Engineer: The target is a pyrroline-5-carboxylate reductase catalytic N-terminal domain-containing protein from Bacillales.

Target sequence: MKIGILGAGKVGRTLGRKFEDVGYDVLYGTRSEREGTMSLQEVASNAQILLLTTPFAAAVDLIQSLRDLDDKIVIDVTNPIAKEFDAIERPEGKSGAEHLQELAPHVRIVKAFNQTGVENLENPNMSMMFIAGDEQESVRAVQDLASKIGFDAHTLRHLKLARELESLAWLWIHYATKERKHRNFAFYLKENSF

Starting binder sequence: SIEALLEELDDADDEEIRELILQPILQWAFDAKKEGDSSLKELVEAITSNIKNPEIRKEALNFLMDNMDNEEFNKMLSKALKEVDS

Folding the sequences together gives this model.
Amino acid sequence: MKIGILGAGKVGRTLGRKFEDVGYDVLYGTRSEREGTMSLQEVASNAQILLLTTPFAAAVDLIQSLRDLDDKIVIDVTNPIAKEFDAIERPEGKSGAEHLQELAPHVRIVKAFNQTGVENLENPNMSMMFIAGDEQESVRAVQDLASKIGFDAHTLRHLKLARELESLAWLWIHYATKERKHRNFAFYLKENSF
Amino acid sequence: SIEALLEELDDADDEEIRELILQPILQWAFDAKKEGDSSLKELVEAITSNIKNPEIRKEALNFLMDNMDNEEFNKMLSKALKEVDS
């Protein structure tokens, strides 16, 4: 099975490396030719699971322009950060993930990996990761990926819960950039025993 | 405003924080693309006027080139990049 990374920014490269480390074959797609990458369309055609790791605005363009996505799992890693850097946008009143799903009705959109900073993608250390989507088989596949790279991965039944996950990501970003002024933290789901 | 956002980018020492700020800047660029070439030109002028650090200015211009499929805009960005290097 091949995993395709759409975008070779820090998030995309980090997730790709984490998947390689646990034995997956990873393809990296970029708009411009770079050493070790191929075209975005070539990645889309040759991978079975794709990760959208570009900025949200670019992901909107890609999901509409790429061919060969039908019935593939596409993981939405993006956050639709508002133009004033003060909130999460709700494109057409929906989450970014729901918006992408409307633009690509035959793609299996799953929301994941958007909820923490890149340092925590590199070293998850059992920090929490929620996986949201409308199709249970796809959500389980992404949960398995998240668990294999070291997250405490939990599933959510409906893609509409991406609204909450994008807000959670914004809370992390706001806290890192406006309050703490550093990125050395992650959220954990602590379970109590009775 | 875009001017405040560009100043915030210019003031950010942490590359990972700059990467977060660049995301809404890209949204401003996509919105300007829908409005036309004059709005794109205004955005490039805002970037060159409001980012004083030349390395951060180059980072912003390259980020936009890497994430937009618009030949005319990329020509504007390339010209601005050459001016930073001169």

Analyst: Every structure and binding outcome here comes from prediction rather than measurement.

Engineer: What does Asp69→Ala do, in a loop of the binder?

Analyst: Computed binding stays about level with the parent sequence, the best design so far. Asp69 forms a salt bridge with target Arg31, which alanine only grazes, so that bridge appears dispensable. The mutation is not kept.

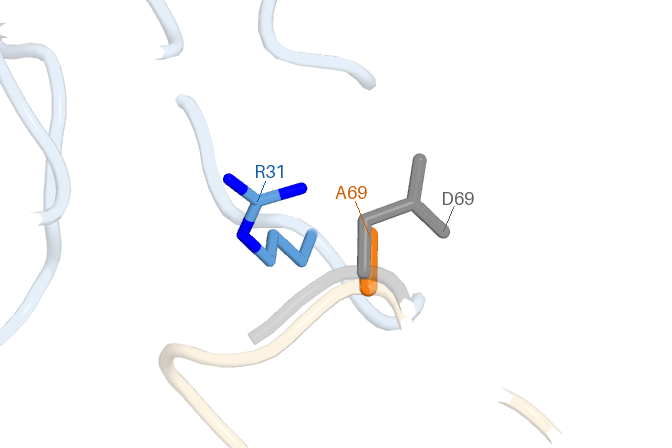
Asp69→Ala beside target Arg31, with the old side chain gray, the new one orange and target residues blue. Dashes in these pictures mark polar contacts in a single prediction; a bond that most other predictions lack is treated as absent in the text.

Engineer: And Ser1→Asn + Asp66→Gln, at the N-terminus and in helix 4?

Analyst: Computed binding goes down. Position 1 loses a backbone hydrogen bond with target Glu84. At 66, a salt bridge to target Arg34 gives way to glancing contact with that arginine and Arg31. Either loss could contribute, and the pair is dropped.

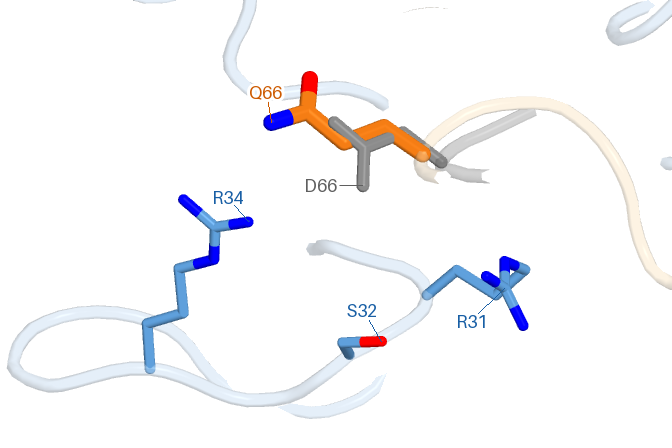
Asp66→Gln with target Arg31, Ser32 and Arg34.

Engineer: How does Leu5→Phe fare in helix 1?

Analyst: It takes computed binding down. Both side chains rest against target Phe85, but binder Glu8 loses its contact with that ring, while binder Glu19 gains one with target Lys10. The bulkier residue may disturb the fit around Phe85, and leucine stays.

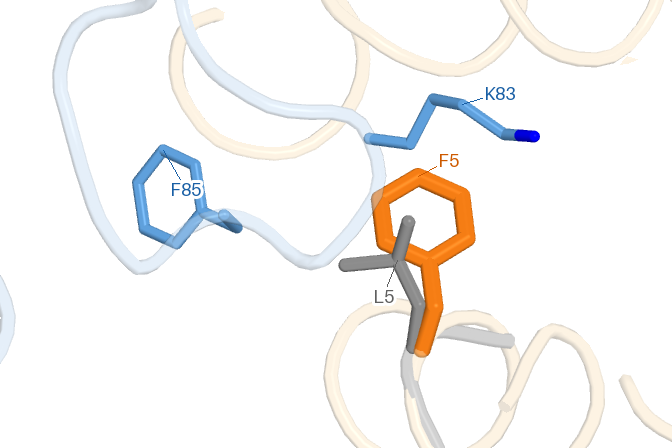
Leu5→Phe with target Lys83 and Phe85.

Engineer: What about Gln23→Phe in helix 2?

Analyst: Computed binding goes down, so glutamine remains. Either residue lies against target Pro55 and Ile81, and the contacts don't explain the difference.

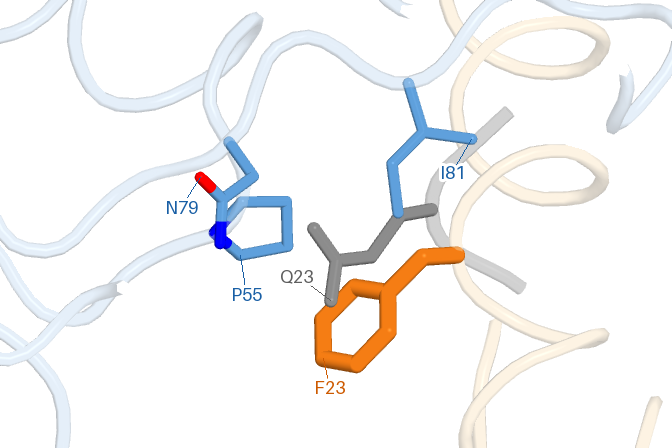
Gln23→Phe with target Pro55, Asn79 and Ile81.

Engineer: What happens with Asp66→His?

Analyst: The variant is set aside because computed binding goes down. The salt bridge to target Arg34 becomes a hydrogen bond, suggesting that the negative charge matters. Other contacts shift too: binder Gln23 and Phe63 leave target Pro55, binder Leu20 trades target Phe85 for Thr177, and binder Glu19 gains a bridge to target Lys10.

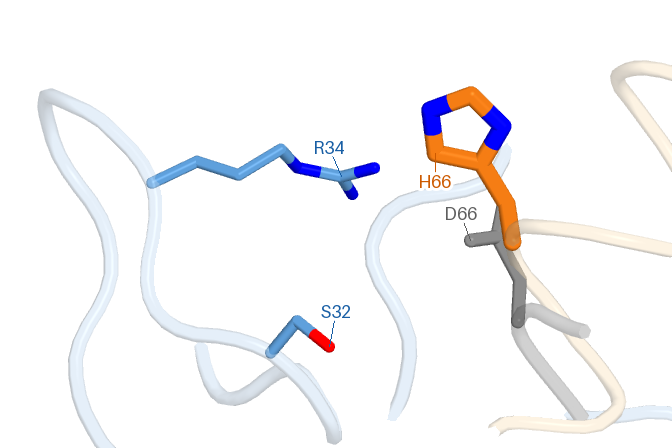
Asp66→His with target Ser32 and Arg34.

Engineer: And Gln23→Met + Phe30→Asp, both in helix 2?

Analyst: Together they send computed binding down and are discarded. Met23 keeps target Pro55 but loses Ile81. Phe30 covers target Ala57 and Ala58, whereas aspartate puts a negative charge near target Asp61. Binder Asp31 and Phe63 also lose packing against target Lys83 and Pro55, respectively. Repulsion and lost packing are both plausible causes.

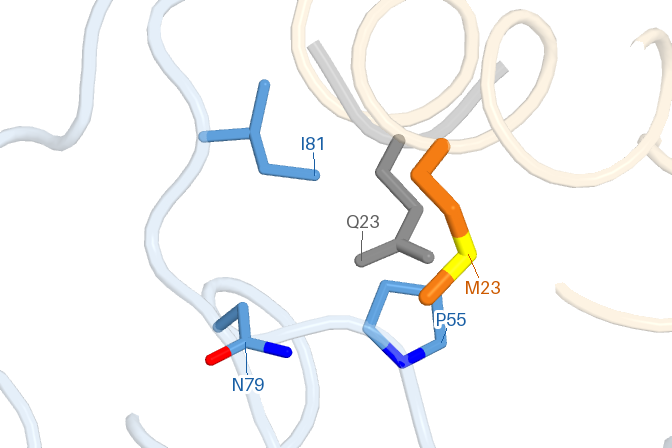
Gln23→Met with target Pro55, Asn79 and Ile81.

Engineer: What comes of Asp14→Tyr + Asp31→Gln, in a loop and helix 2?

Analyst: Computed binding goes down, and neither is kept. Tyr14 gives up a faint contact with target Arg183. Asp31 lies along target Lys83 and pairs with its charge, while neutral glutamine hardly reaches it. Binder Phe30 also slips off target Ala58. The lost salt bridge may matter, but this variant doesn't isolate it.

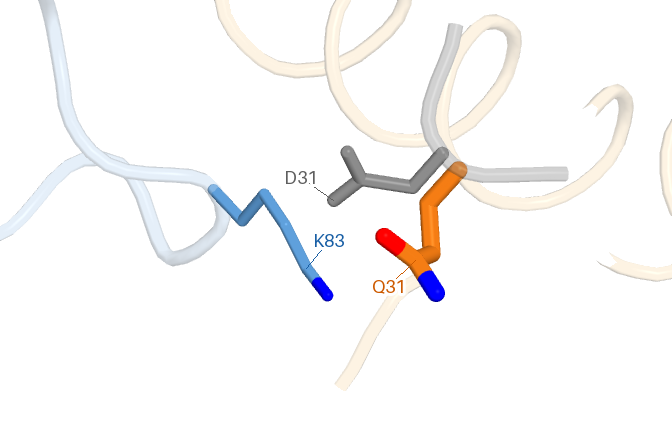
Asp31→Gln with target Lys83.

Engineer: Back at the N-terminus, what does Ser1→Arg do?

Analyst: Computed binding is essentially unchanged, and serine stays. Arginine finds no lasting target contact, so the lost backbone hydrogen bond with target Glu84 seems to count for little. That points toward position 66 in the earlier Ser1→Asn + Asp66→Gln variant, without proving it.

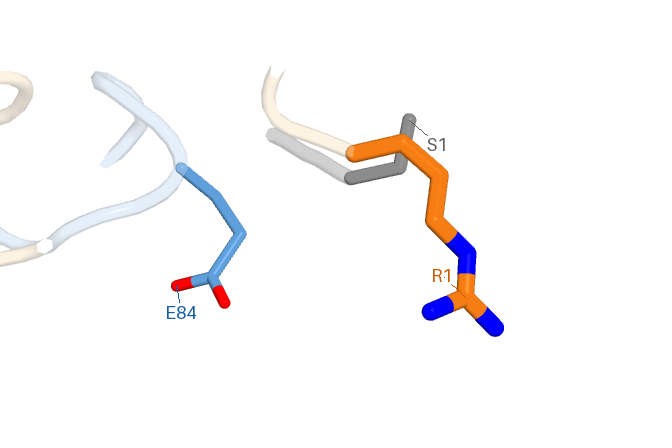
Ser1→Arg with target Glu84.

Engineer: How about Phe30→Ile + Met65→Glu, in helices 2 and 4?

Analyst: Computed binding holds about steady, so the parent sequence stands. Ile30 only brushes target Ala57 and loses Ala58. Glu65 drops a marginal contact with target Arg31, while binder Asp66 gains a backbone hydrogen bond to that arginine. The changes may offset one another, or each may be minor.

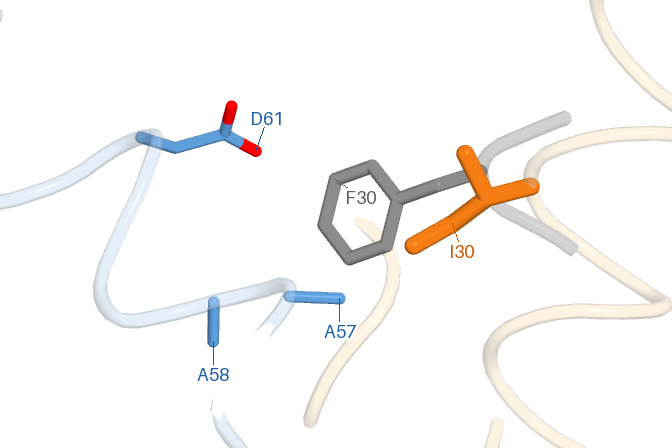
Phe30→Ile with target Ala57, Ala58 and Asp61.

Engineer: And Phe63→Met in helix 4?

Analyst: There is little change in computed binding. Methionine loses the ring's contact with target Pro55, and binder Asn67 comes away from that proline too. This packing looks nonessential, though Phe63 is retained.

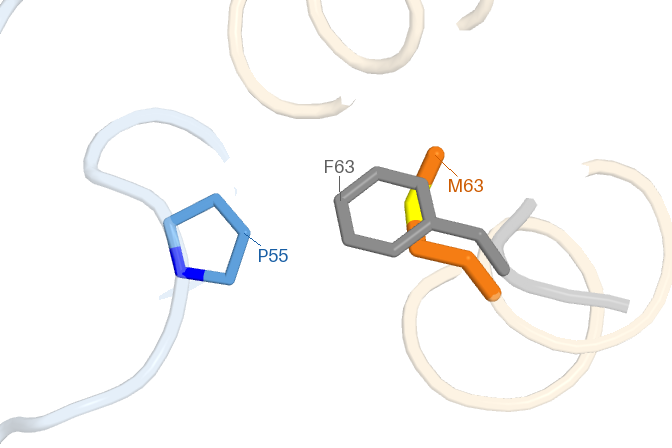
Phe63→Met with target Pro55.

Engineer: What does Val84→Ala do in helix 5?

Analyst: It leaves computed binding about where it is, consistent with neither residue making a stable contact with the target. Valine stays.

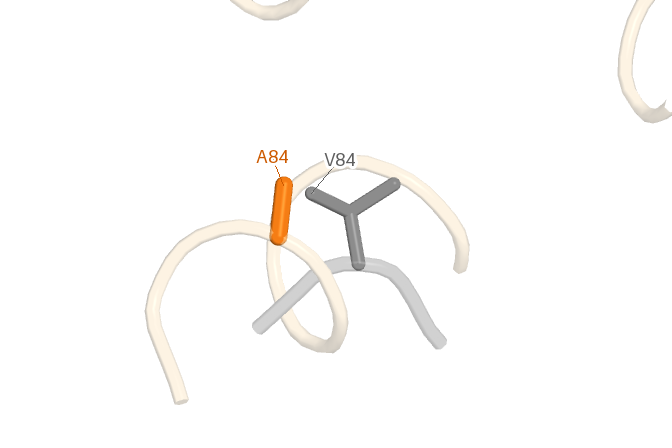
Val84→Ala, with no target residue near enough to be drawn.

Engineer: What about Glu16→Gly + Leu20→Tyr in helix 2?

Analyst: Computed binding goes up, and this variant becomes the parent sequence. Glu16 contacts target Arg183 and forms a salt bridge with Lys10, but also sits near the like charge of target Glu119. Glycine retains only a light touch on Arg183. Tyr20 keeps leucine's contacts with target Phe85 and Ile173 and adds Trp172. The larger ring may fill this hydrophobic patch better, and removing the glutamate may ease repulsion, but their shares can't be separated.

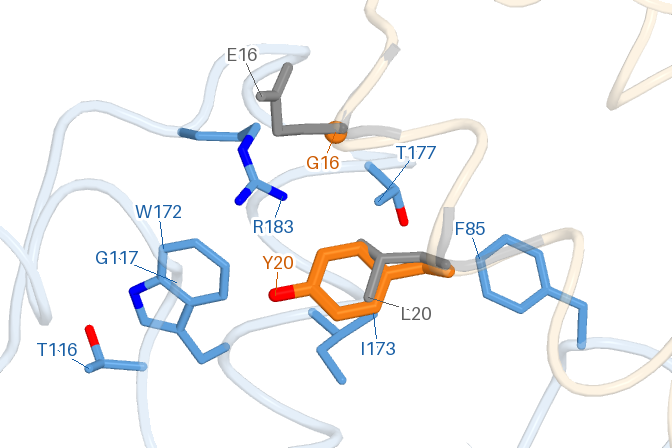
Glu16→Gly + Leu20→Tyr with target residues including Phe85, Trp172, Ile173 and Arg183.

Engineer: On that parent sequence, how does Asn67→Trp fare in helix 4?

Analyst: Computed binding is about the same. Asparagine contacts target Pro55, and tryptophan also spreads over target Gly7, Thr54 and Ala58, while binder Glu19 gains a salt bridge to target Lys10. The wider contact brings no clear predicted benefit, so it isn't carried forward.

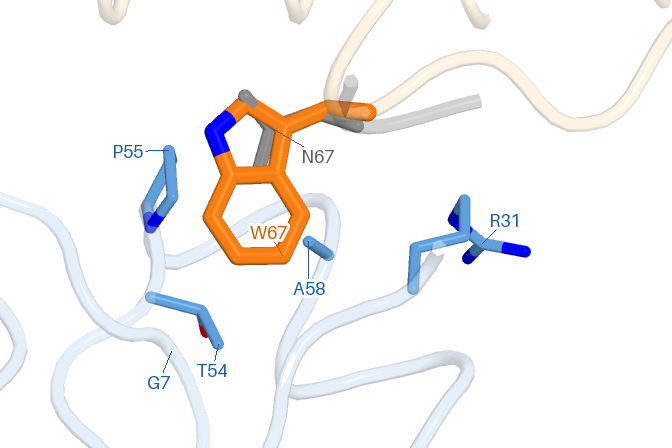
Asn67→Trp with target Gly7, Arg31, Thr54, Pro55 and Ala58.

Engineer: And Pro24→Ser, within helix 2?

Analyst: With serine, computed binding goes up. Proline sits against target Ile81, Lys83 and Phe85 but cannot donate a hydrogen bond. Serine keeps the latter two contacts and hydrogen-bonds to the backbone of target Ala82 and Phe85, which plausibly anchors that loop. Binder Tyr20 now reaches target Ile81, and binder Asp14 and Ile17 meet target Arg183, although binder Leu26 leaves target Ala57. Ser24 joins the parent sequence.

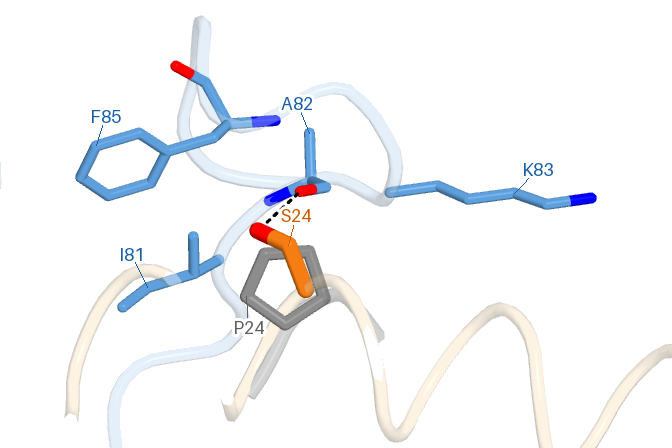
Pro24→Ser with target Ile81, Ala82, Lys83 and Phe85.

Engineer: What does Asn74→Asp do in helix 5?

Analyst: Computed binding goes up, and the mutation is kept. Asparagine has no consistent target partner, whereas the similarly sized aspartate forms a salt bridge with target Arg31. The new charge pair is the likely reason, even as binder Ile17 loses contact with target Arg183.

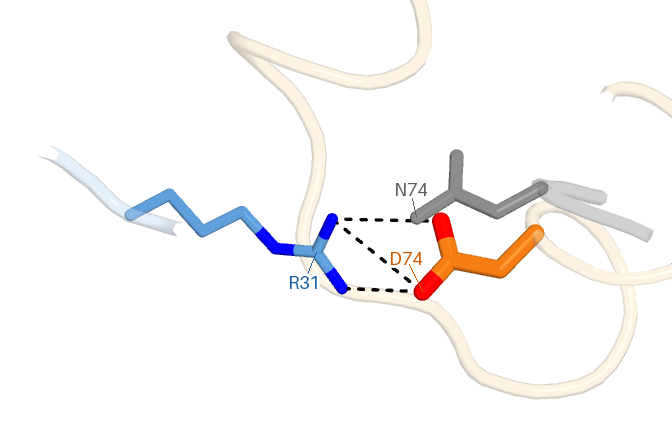
Asn74→Asp with target Arg31.

Engineer: How about Glu15→Leu + Gln23→Arg in helix 2?

Analyst: Computed binding goes down sharply, and the pair is dropped. Leucine gives up the salt bridge to target Lys10. Arg23 still lies against target Pro55 and Ile81, but brings a charge to that nonpolar surface. Either could hurt, despite a new backbone hydrogen bond between binder Gly16 and target Arg183.

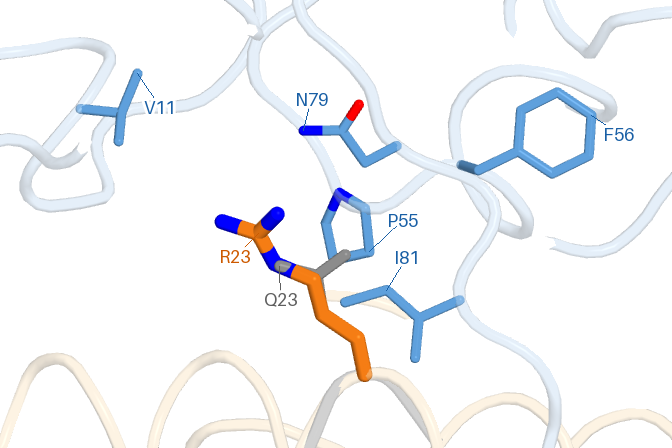
Gln23→Arg with target residues including Pro55, Asn79 and Ile81.

Engineer: And Met68→Val, in the loop after helix 4?

Analyst: That brings computed binding down, so methionine stays. Both residues merely skim target Arg31, leaving the result unexplained by the contacts.

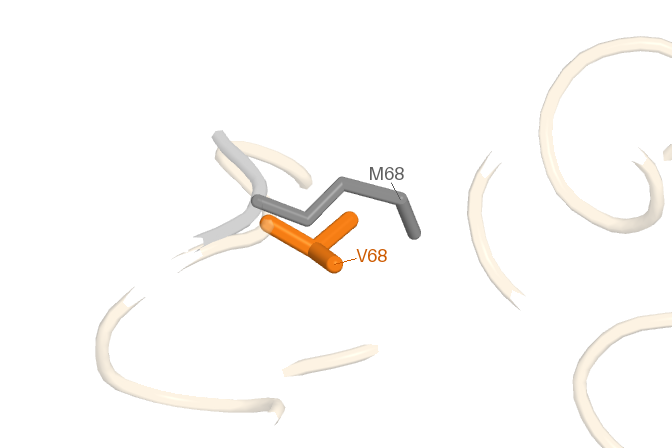
Met68→Val, with no target residue close enough to be shown.

Engineer: What happens with Gln23→Met + Asp66→Arg?

Analyst: Computed binding goes down a long way, and neither is kept. Met23 preserves the contacts with target Pro55 and Ile81, while Arg66 replaces the salt bridge to target Arg34 with two neighboring positive charges. Repulsion would fit the other results at 66, though methionine may contribute as well.

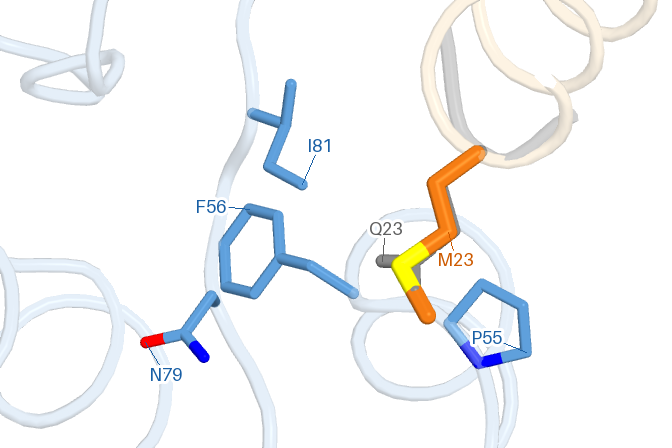
Gln23→Met with target Pro55, Phe56, Asn79 and Ile81.

Engineer: Which design is best overall?

Analyst: The one carrying Glu16→Gly + Leu20→Tyr + Pro24→Ser + Asn74→Asp. Its computed binding is far above that of the start, and its interface is predicted with confidence.

Final sequence: SIEALLEELDDADDEGIREYILQSILQWAFDAKKEGDSSLKELVEAITSNIKNPEIRKEALNFLMDNMDNEEFDKMLSKALKEVDS

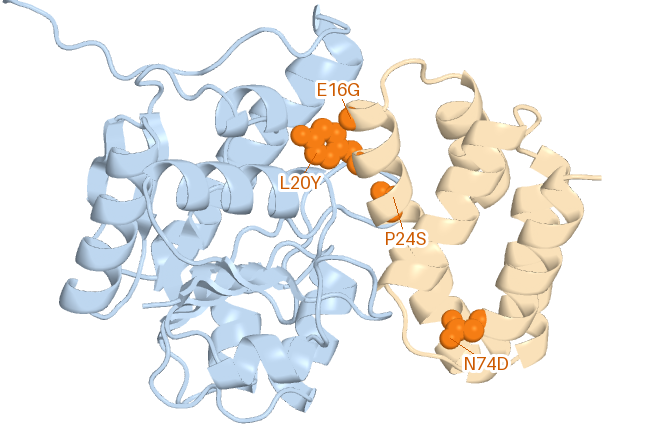
The whole final complex, with the target pale blue, the binder pale orange and side chains that differ from the start as orange spheres.

Engineer: What does this target want from a binder?

Analyst: The predictions favor an interface carried by binder helix 2, running along the target loop from Ile81 to Phe85. They favor a small hydrogen-bond donor at 24 to meet that loop's backbone. They also favor tyrosine at 20, against target Ile81, Phe85, Trp172 and Ile173, in combination with glycine at 16. Glutamine is preferred at 23, beside target Pro55 and Ile81, although only its phenylalanine replacement is seen alone.

Around this center, they favor acidic binder residues facing the target's basic ones, most clearly Asp66 at Arg34 and Asp74 at Arg31. Glu15 at Lys10 and Asp31 at Lys83 have support only from paired mutations, and the Asp69 bridge appears optional.

They disfavor phenylalanine at binder positions 5 and 23 and valine at 68. Paired mutations also suggest avoiding an acid at 30 near target Asp61, or a base at 66 near target Arg34.